# Side-chain requirements of an antibody Fv against endoribonuclease YbeY

The site on endoribonuclease YbeY from the Parcubacteria group posed a mixed chemical problem. Its helix, strands and loops presented aliphatic and aromatic side chains among arginines, glutamates and exposed backbone. An antibody covering such a surface has to bury nonpolar groups while leaving polar ones paired or in water.

The structures and binding outcomes described here were all computed rather than measured, and may be mistaken.

Target sequence: MTPAYVSFFRRRFPAGLRAQLPRMIQVIPVSSARSQVLNRVYRGRSKATNVLSFRYGKEYGEIIICPEVIRRETHNAGLDARFQTARMVLHGMIHLSGLHHEESQGADGRTLRLEARLLDAARHSQRPRHTRIATPTRA

Starting Fv: VH: QVQLQESGPGLVKPSETLSLTCTVSGFSISDYVLHWVRQAPGKGLEWLGVILGPDHPLYNTPFTSRLTISVDTSKNQFSLKLSSVTAADTAVYYCARIYDGAFDHWGQGTLVTVSS VL: EIVLTQSPDFQSVTPKEKVTITCRASQSVDKKLHWYQQKPDQSPKLLIKHASTLESGIPSRFSGSGSGTDFTLTINSLEAEDAATYYCQQSNEHPFTFGQGTKLEIK

The predicted pose of the binder on its target:
């Protein structure tokens, strides 16, 4: 399920960003308590977070998700929890590709547009729906 | 008061397993992440690894087949085992606490000598 | 892995003088670069975190600057107690790595 999101999004990343992704990416769910510890020791933040990402050179990256935080934020926003997990995986992958503030002045706006586009593609590929727009699959 | 202290045998024979324990006080080990770092005599600092959670070790590449890091939260202890040691493993071994990516507290270090 | 190269390897310094130590990373580490002081037979001691933030209890004569690949540690008026080996460390990605060290001695 979550590994399938990695493959799905990787295929659809812009070529420049895709080339910068670690070769192997693992999605690891953690408890809220563990998320809080990791966020503090690596980011200096005191609260649990929905997603963290860690890079181990060019070969390996990790996306740490916290299902408890994702569920809580999804409930507060009235969103589908399944697609919020996909959003967090995508967000982690964007970070692993190097799209962040210091290296790109417009990264937040471009990040949001990329996230919206790829997440919409994920929603339409899950199963047939009356409102679904059929599009050819692209690599 | 935050304190870390390494302990274990100071002398280990070649091919045997080096085993160290870091005992901490002033904080709960479950609230932090500790790393092992070593320093060969007269040399620089070498990062060995960490355990980020149950079944989530990260080891420096040269040590992936020989290193085991473990945590016992009930005893507030952080442990290292390094198998198949050689003279090249002679070093001062440190445990260190990380906050926001920096090692803000270090143990005093313990010298382990690998010799026949 | 990210290689950190310090310069110089060794420097003999007169008290009260300004000392500059550099650390160059083989790829960008953003501001995730930290500095440590290690005196003989002691553990490393954190001086500066995130390139420029002075750790609590560290004298104000120490300062740091830089981002990306080029970083500097400055001691503005060297005191005798500053004779030590200095290390940079990156936390941008695993494995964490250290520079090879810069040894300062008093003339």
């Amino acid at each position: 399920m979550t590994p399938a999101y990695v493959s799905f999004f990787r295929r659809r990343f812009p070529a420049g960003l895709r080339a910068q992704l670690p070769r192997m990416i693992q999605v690891i769910p953690v408890s809220s308590a563990r998320s809080q510890v990791l966020n503090r020791v690596y980011r200096g933040r005191s609260k649990a977070t929905n997603v963290l990402s860690f890079r181990y050179g060019k070969e390996y990256g990790e996306i740490i998700i916290c299902p408890e935080v994702i569920r809580r934020e999804t409930h507060n926003a009235g969103l589908d929890a399944r697609f919020q997990t996909a959003r967090m995986v995508l967000h982690g992958m964007i970070h692993l590709s190097g799209l962040h503030h210091e290296e790109s002045q417009g990264a937040d706006g471009r990040t949001l547009r990329l996230e919206a586009r790829l997440l919409d593609a994920a929603r339409h590929s899950q199963r047939p729906r009356h409102t679904r727009i059929a599009t050819p699959t692209r690599a | 008061q935050v304190q870390l202290q390494e302990s274990g045998p100071g002398l280990v024979k070649p091919s045997e397993t080096l085993s160290l324990t870091c005992t901490v006080s002033g904080f709960s080990i479950s609230d932090y992440v500790l790393h092992w770092v070593r320093q060969a005599p007269g040399k620089g600092l070498e990062w060995l690894g960490v355990i980020l959670g149950p079944d989530h070790p990260l080891y420096n590449t040269p040590f992936t087949s020989r290193l085991t890091i473990s945590v016992d939260t009930s005893k507030n202890q952080f442990s290292l085992k390094l198998s198949s040691v050689t003279a090249a493993d002679t070093a001062v071994y440190y445990c260190a606490r990380i906050y926001d990516g920096a090692f803000d507290h270090w143990g005093q270090g313990t010298l382990v000598t690998v010799s026949s | 892995e990210i290689v950190l190269t310090q310069s110089p390897d060794f420097q003999s310094v007169t008290p009260k003088e300004k000392v500059t130590i550099t650390c160059r990373a083989s790829q960008s580490v953003d501001k995730k670069l930290h500095w440590y002081q290690q005196k003989p037979d002691q553990s490393p001691k954190l001086l500066i975190k995130h390139a420029s933030t002075l750790e609590s209890g560290i004298p104000s004569r120490f300062s740091g600057s830089g981002s990306g690949t080029d970083f500097t540690l400055t001691i503005n008026s060297l005191e005798a107690e500053d004779a030590a080996t200095y290390y940079c460390q990156q936390s941008n990605e695993h494995p964490f790595t250290f520079g090879q060290g810069t040894k300062l001695e008093i003339k």

Residues were numbered sequentially along each chain, not by an antibody scheme. Each candidate was compared with the parent sequence, the highest-ranked design at that point.

## 1. Heavy-chain positions 53 and 58

Mutating heavy-chain glycine 53 to alanine and leucine 58 to isoleucine, both in CDR-H2, gave a candidate that ranked higher. Ala53 grazed target Ile28, Val30 and Arg34, whereas glycine had reached only Arg34. Ile58 lay against target Tyr56 and Glu62, where leucine had merely brushed Glu62. Heavy-chain Leu52 also gained target Phe54, although heavy-chain His56 lost its hydrogen bond to target Glu62. Broader nonpolar contact may have helped, but neither mutation was isolated. Both were carried forward.

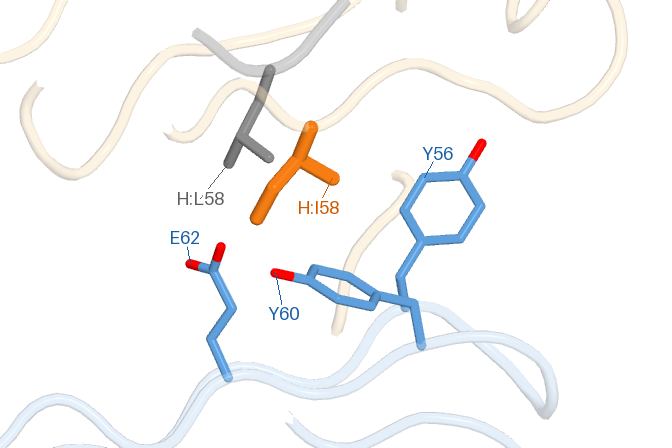
Heavy-chain leucine 58 (gray) to isoleucine (orange), with target Tyr56, Tyr60 and Glu62 in blue. Dashes in these pictures mark polar contacts in a single prediction; the text counts only contacts that most of the models share.

## 2. Heavy-chain positions 52 and 56

With heavy-chain leucine 52 changed to tyrosine and histidine 56 to leucine, the candidate ranked far lower. In the parent sequence, Leu52 of CDR-H2 had nestled among target Leu38, Tyr42 and Phe54, while His56 had rested on target Ile28. The candidate could not be placed reliably on the target. A larger, hydroxyl-bearing ring may have fitted the leucine's nonpolar surroundings poorly, though either mutation could have been responsible.

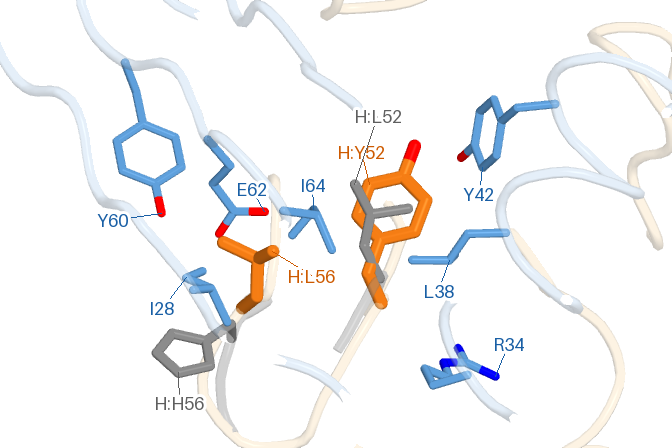
Heavy-chain leucine 52 to tyrosine and histidine 56 to leucine, overlaid on the parent pose near target Ile28, Leu38 and Tyr42.

## 3. Heavy-chain positions 50 and 100

Heavy-chain valine 50 to phenylalanine and aspartate 100 to tyrosine together ranked lower. Phe50 in CDR-H2 pressed on target Tyr42, which valine had scarcely reached. Tyr100 in CDR-H3 also met that ring, and exchanged aspartate's hydrogen bond to the target Gly44 backbone for one to the Arg43 backbone. Heavy-chain Leu52 lost contact with target Tyr42, suggesting that the added rings disturbed existing packing.

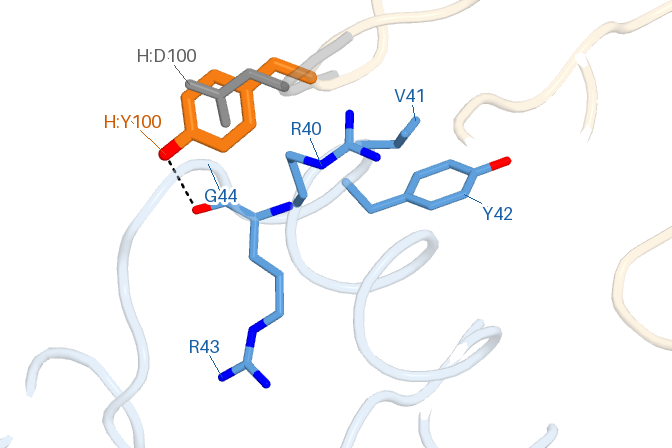
Heavy-chain aspartate 100 to tyrosine, with target residues Arg40 through Gly44.

## 4. Heavy-chain position 31

Changing heavy-chain aspartate 31 to glutamate left the rank essentially unchanged. This CDR-H1 residue hydrogen-bonded to target Arg40 through its backbone, and the bond persisted with the longer acid. Aspartate was retained.

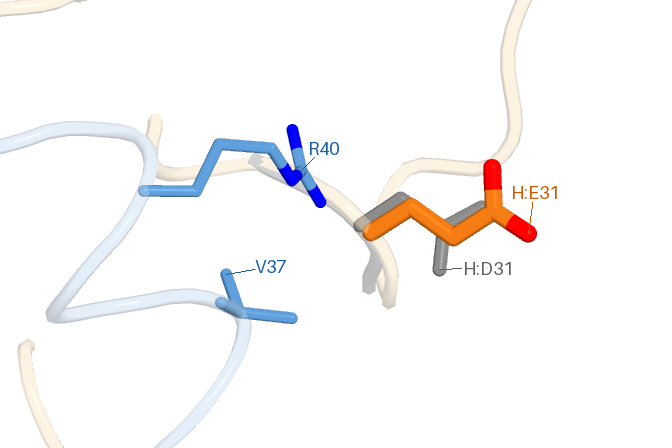
Heavy-chain aspartate 31 to glutamate, beside target Val37 and Arg40.

## 5. Light-chain position 93

Light-chain glutamate 93 to tryptophan, in CDR-L3, ranked about level with the parent sequence. The indole stayed against target Arg55 but gave up the salt bridge, and light-chain His94 lost a hydrogen bond to target Tyr42. Aromatic contact with the arginine may have compensated, or the charge pair may have contributed little. Glutamate was kept.

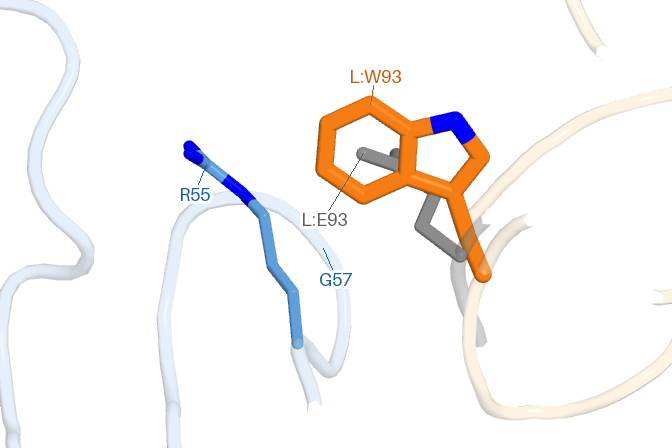
Light-chain glutamate 93 to tryptophan, with target Arg55 and Gly57.

## 6. Heavy-chain position 31 and light-chain position 28

Combining heavy-chain aspartate 31 to alanine with light-chain serine 28 to threonine made no appreciable difference to the rank. Ala31 preserved the backbone hydrogen bond to target Arg40, so the acid appeared dispensable. Neither serine nor threonine at the CDR-L1 position touched the target consistently. The pair was not adopted.

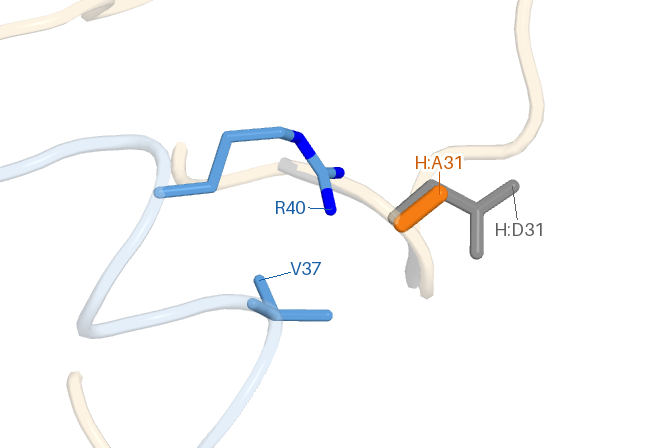
Heavy-chain aspartate 31 to alanine, near target Val37 and Arg40.

## 7. Heavy-chain position 101

When heavy-chain glycine 101 was mutated to alanine, the candidate ranked higher and became the parent sequence. This CDR-H3 residue kept its backbone-to-backbone hydrogen bond with target Val41. Heavy-chain Tyr99 gained contact with the same valine, while light-chain His94 lost its contacts with target Tyr42. Because alanine restricts backbone motion more than glycine, it may have steadied the loop against the helix.

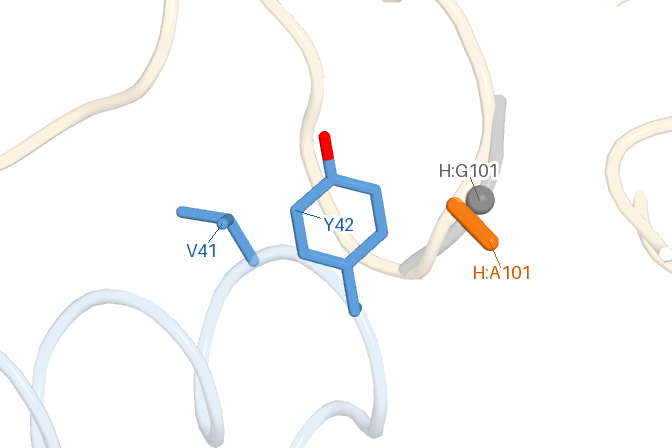
Heavy-chain glycine 101 to alanine, with target Val41 and Tyr42.

## 8. Heavy-chain position 30 and light-chain position 93

The candidate carrying heavy-chain serine 30 to tyrosine and light-chain glutamate 93 to valine ranked far lower. In CDR-H1, serine had skimmed target Arg34 and Val37, whereas tyrosine leaned on target Ala33. Val93 touched target Arg55 without a salt bridge, and light-chain Asp30 came near the similarly charged target Glu103. Tryptophan had forfeited the same bridge without penalty, so that loss alone seemed an insufficient explanation.

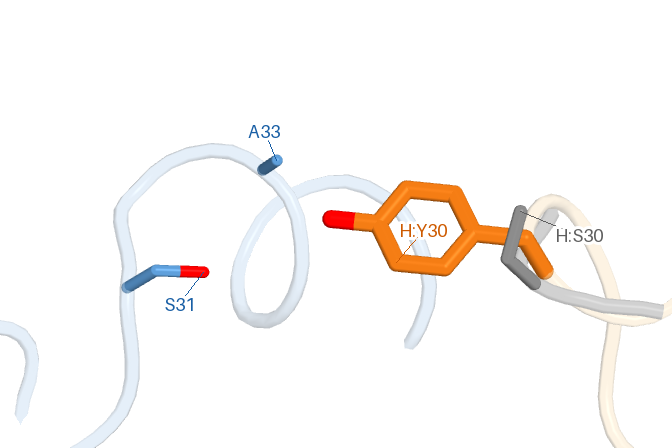
Heavy-chain serine 30 to tyrosine, beside target Ser31 and Ala33.

## 9. Heavy-chain position 52

On its own, heavy-chain leucine 52 to threonine ranked lower. Threonine maintained the backbone hydrogen bond to target Arg34 and the contact with Tyr42, but no longer reached target Leu38 or Phe54. The shorter, more polar side chain probably left this hydrophobic patch between helix and strand underfilled.

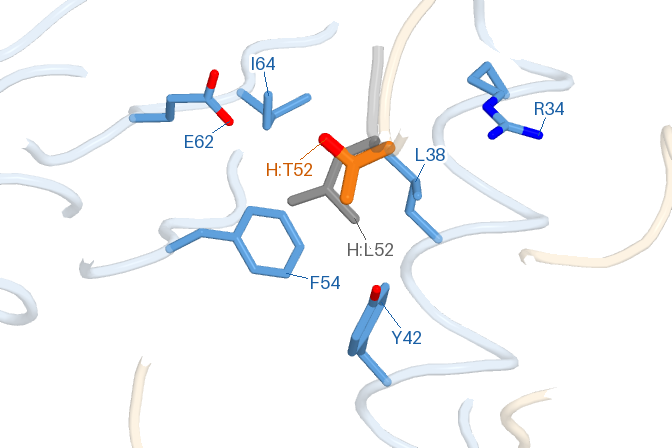
Heavy-chain leucine 52 to threonine, among target Arg34, Leu38, Tyr42 and Phe54.

## 10. Heavy-chain positions 30 and 32

Two CDR-H1 mutations, heavy-chain serine 30 to isoleucine and tyrosine 32 to arginine, jointly lowered the rank. Isoleucine, like serine, made only glancing contact with target Arg34 and Val37. Tyr32 had covered target Val41, whereas Arg32 lost that contact and sat close to target Arg40. Trading nonpolar packing for charge repulsion was the likelier cause, though it was not tested alone.

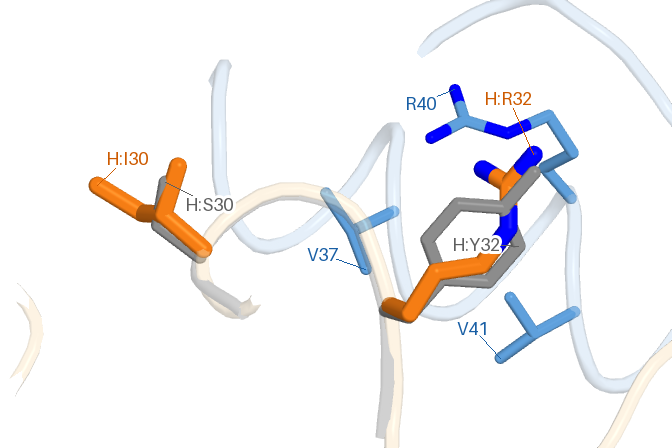
Heavy-chain serine 30 to isoleucine and tyrosine 32 to arginine, with target Val37, Arg40 and Val41.

## 11. Heavy-chain position 33

Heavy-chain valine 33 to glutamine, a single CDR-H1 mutation, ranked far lower. Valine had sat directly against target Val41, and modelling gave no dependable arrangement for the glutamine complex. A longer side chain ending in an amide was presumably hard to bury against this nonpolar face of the helix.

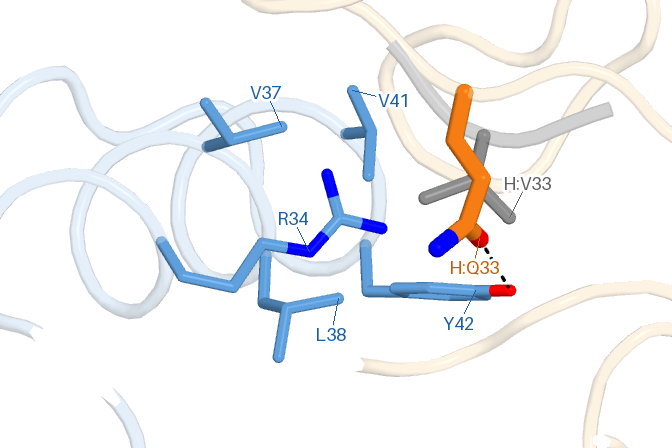
Heavy-chain valine 33 to glutamine, with target Val37, Leu38, Val41 and Tyr42.

## 12. Heavy-chain positions 33 and 101

Pairing heavy-chain valine 33 to leucine with alanine 101 to serine produced a lower-ranked candidate. Leu33 extended beyond target Val41 to Leu38 and Tyr42, and Ser101 added a hydrogen bond to the target Tyr42 backbone. However, heavy-chain His35, Leu52 and Asn60 lost their hydrogen bonds to target Tyr42, Arg34 and Tyr56, respectively. The bulkier leucine may have displaced its neighbours, although a cost from serine was not excluded.

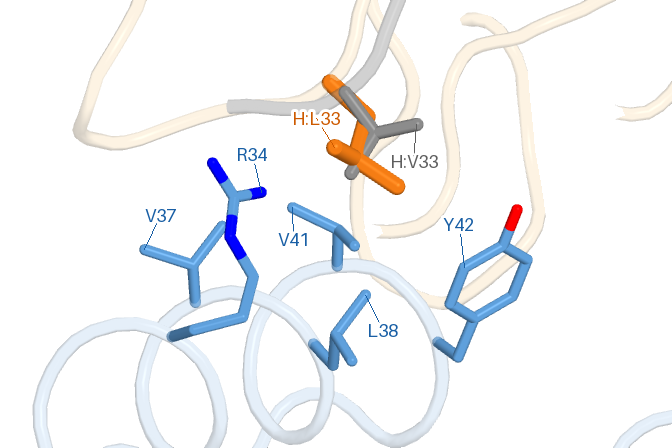
Heavy-chain valine 33 to leucine, near target Arg34, Leu38, Val41 and Tyr42.

## 13. Heavy-chain position 58 and light-chain position 94

With heavy-chain isoleucine 58 changed to leucine and light-chain histidine 94 to phenylalanine, the candidate ranked far higher. Leu58 kept contact with target Tyr56 and exchanged Glu62 for Tyr60. Phe94 in CDR-L3 reproduced histidine's contacts, lying against target Phe54 and Tyr56 and pairing its backbone with target Arg55 and Gly57. Heavy-chain Val33 and His35 also closed onto target Tyr42.

A nonpolar ring plausibly suited these aromatic surroundings better than an imidazole, which is costlier to remove from water. The contributions of the two mutations were not separated, and both entered the parent sequence.

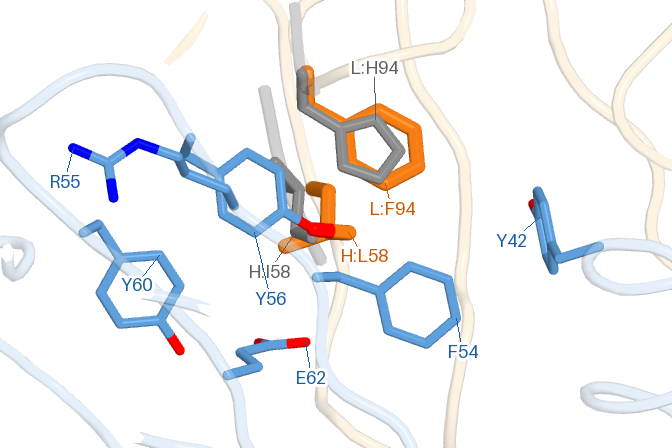
Heavy-chain isoleucine 58 to leucine and light-chain histidine 94 to phenylalanine, with target Phe54, Arg55, Tyr56 and Tyr60.

## 14. Heavy-chain position 101 and light-chain position 32

Heavy-chain alanine 101 to arginine, together with light-chain lysine 32 to tyrosine, ranked on a par with the parent sequence. Arg101 retained alanine's contacts with target Val41 and Tyr42 and added a hydrogen bond to the latter's backbone. In CDR-L1, tyrosine lost lysine's marginal contact with target Glu102. Heavy-chain Leu58 and light-chain Phe96 no longer rested on target Tyr56 and Tyr42, respectively, so gains and losses may have cancelled. Neither mutation was kept.

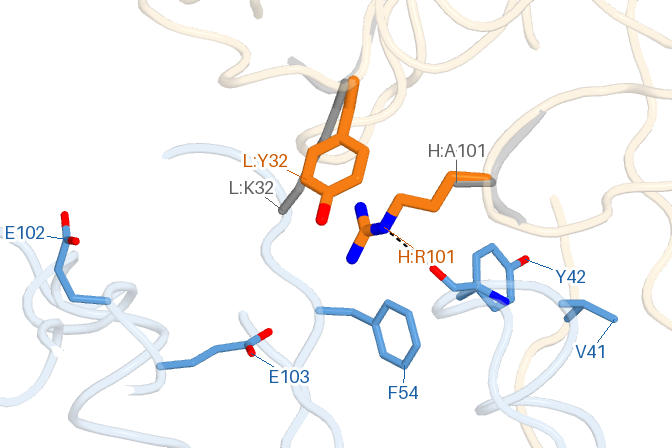
Heavy-chain alanine 101 to arginine and light-chain lysine 32 to tyrosine, with target Val41, Tyr42, Glu102 and Glu103.

## 15. Heavy-chain positions 33 and 98

After mutation of heavy-chain valine 33 to leucine and isoleucine 98 to phenylalanine, the candidate ranked lower. Leu33 kept target Val41 but traded Tyr42 for Leu38, while Phe98 in CDR-H3 met target Val41 and Tyr42 as isoleucine had. Heavy-chain His35 lost its hold on target Tyr42, and heavy-chain Asp100 its hydrogen bond to target Gly44. Both Leu33 candidates thus lacked the His35 hydrogen bond, which suggested crowding, although each carried a second mutation.

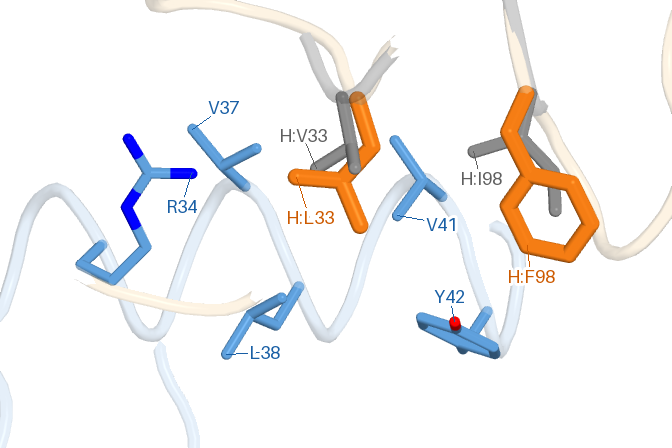
Heavy-chain valine 33 to leucine and isoleucine 98 to phenylalanine, beside target Leu38, Val41 and Tyr42.

## Final design and preferences of the site

Candidate 13 was the best overall and ranked far higher than the starting Fv. It differed from the start by heavy-chain Ala53 and Ala101 and light-chain Phe94, with heavy-chain position 58 back at leucine.

Final Fv: VH: QVQLQESGPGLVKPSETLSLTCTVSGFSISDYVLHWVRQAPGKGLEWLGVILAPDHPLYNTPFTSRLTISVDTSKNQFSLKLSSVTAADTAVYYCARIYDAAFDHWGQGTLVTVSS VL: EIVLTQSPDFQSVTPKEKVTITCRASQSVDKKLHWYQQKPDQSPKLLIKHASTLESGIPSRFSGSGSGTDFTLTINSLEAEDAATYYCQQSNEFPFTFGQGTKLEIK

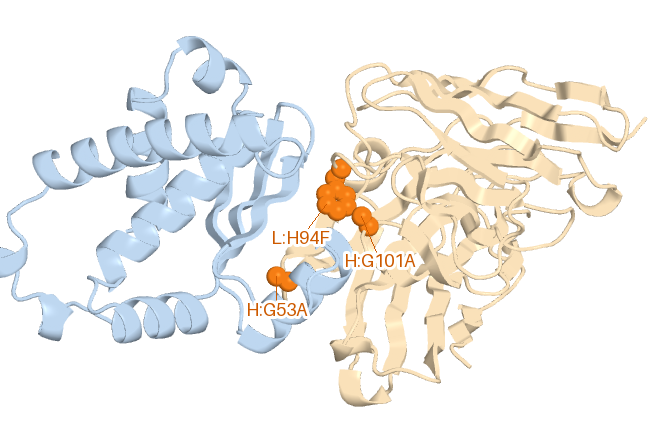
The final complex, with the target in pale blue, the Fv in pale orange and side chains differing from the start as orange spheres.

The predictions favored closely fitted nonpolar side chains on two adjoining surfaces. At the target helix, heavy-chain Tyr32, Val33 and Ile98 covered target Val41, and heavy-chain His35 hydrogen-bonded to target Tyr42. Heavy-chain Leu52 bridged from that helix to target Phe54 and Ile64. On the strands, the favored pairing was an aromatic light-chain Phe94 with an aliphatic heavy-chain Leu58 around target Tyr56.

Backbone hydrogen bonds framed this core. Alanine was preferred to glycine at heavy-chain position 101, where arginine was also tolerated in one pairing. The acids at heavy-chain position 31 and light-chain position 93 could give way to alanine and tryptophan, respectively, with little change in predicted binding.

The clearest things to avoid were polar replacements for heavy-chain Val33 and Leu52. Paired mutations argued, less certainly, against extra bulk at heavy-chain positions 30, 33, 50, 52, 98 and 100, and against a positive charge at heavy-chain position 32 beside target Arg40. Larger side chains often made new contacts at the expense of existing ones, without improving predicted binding.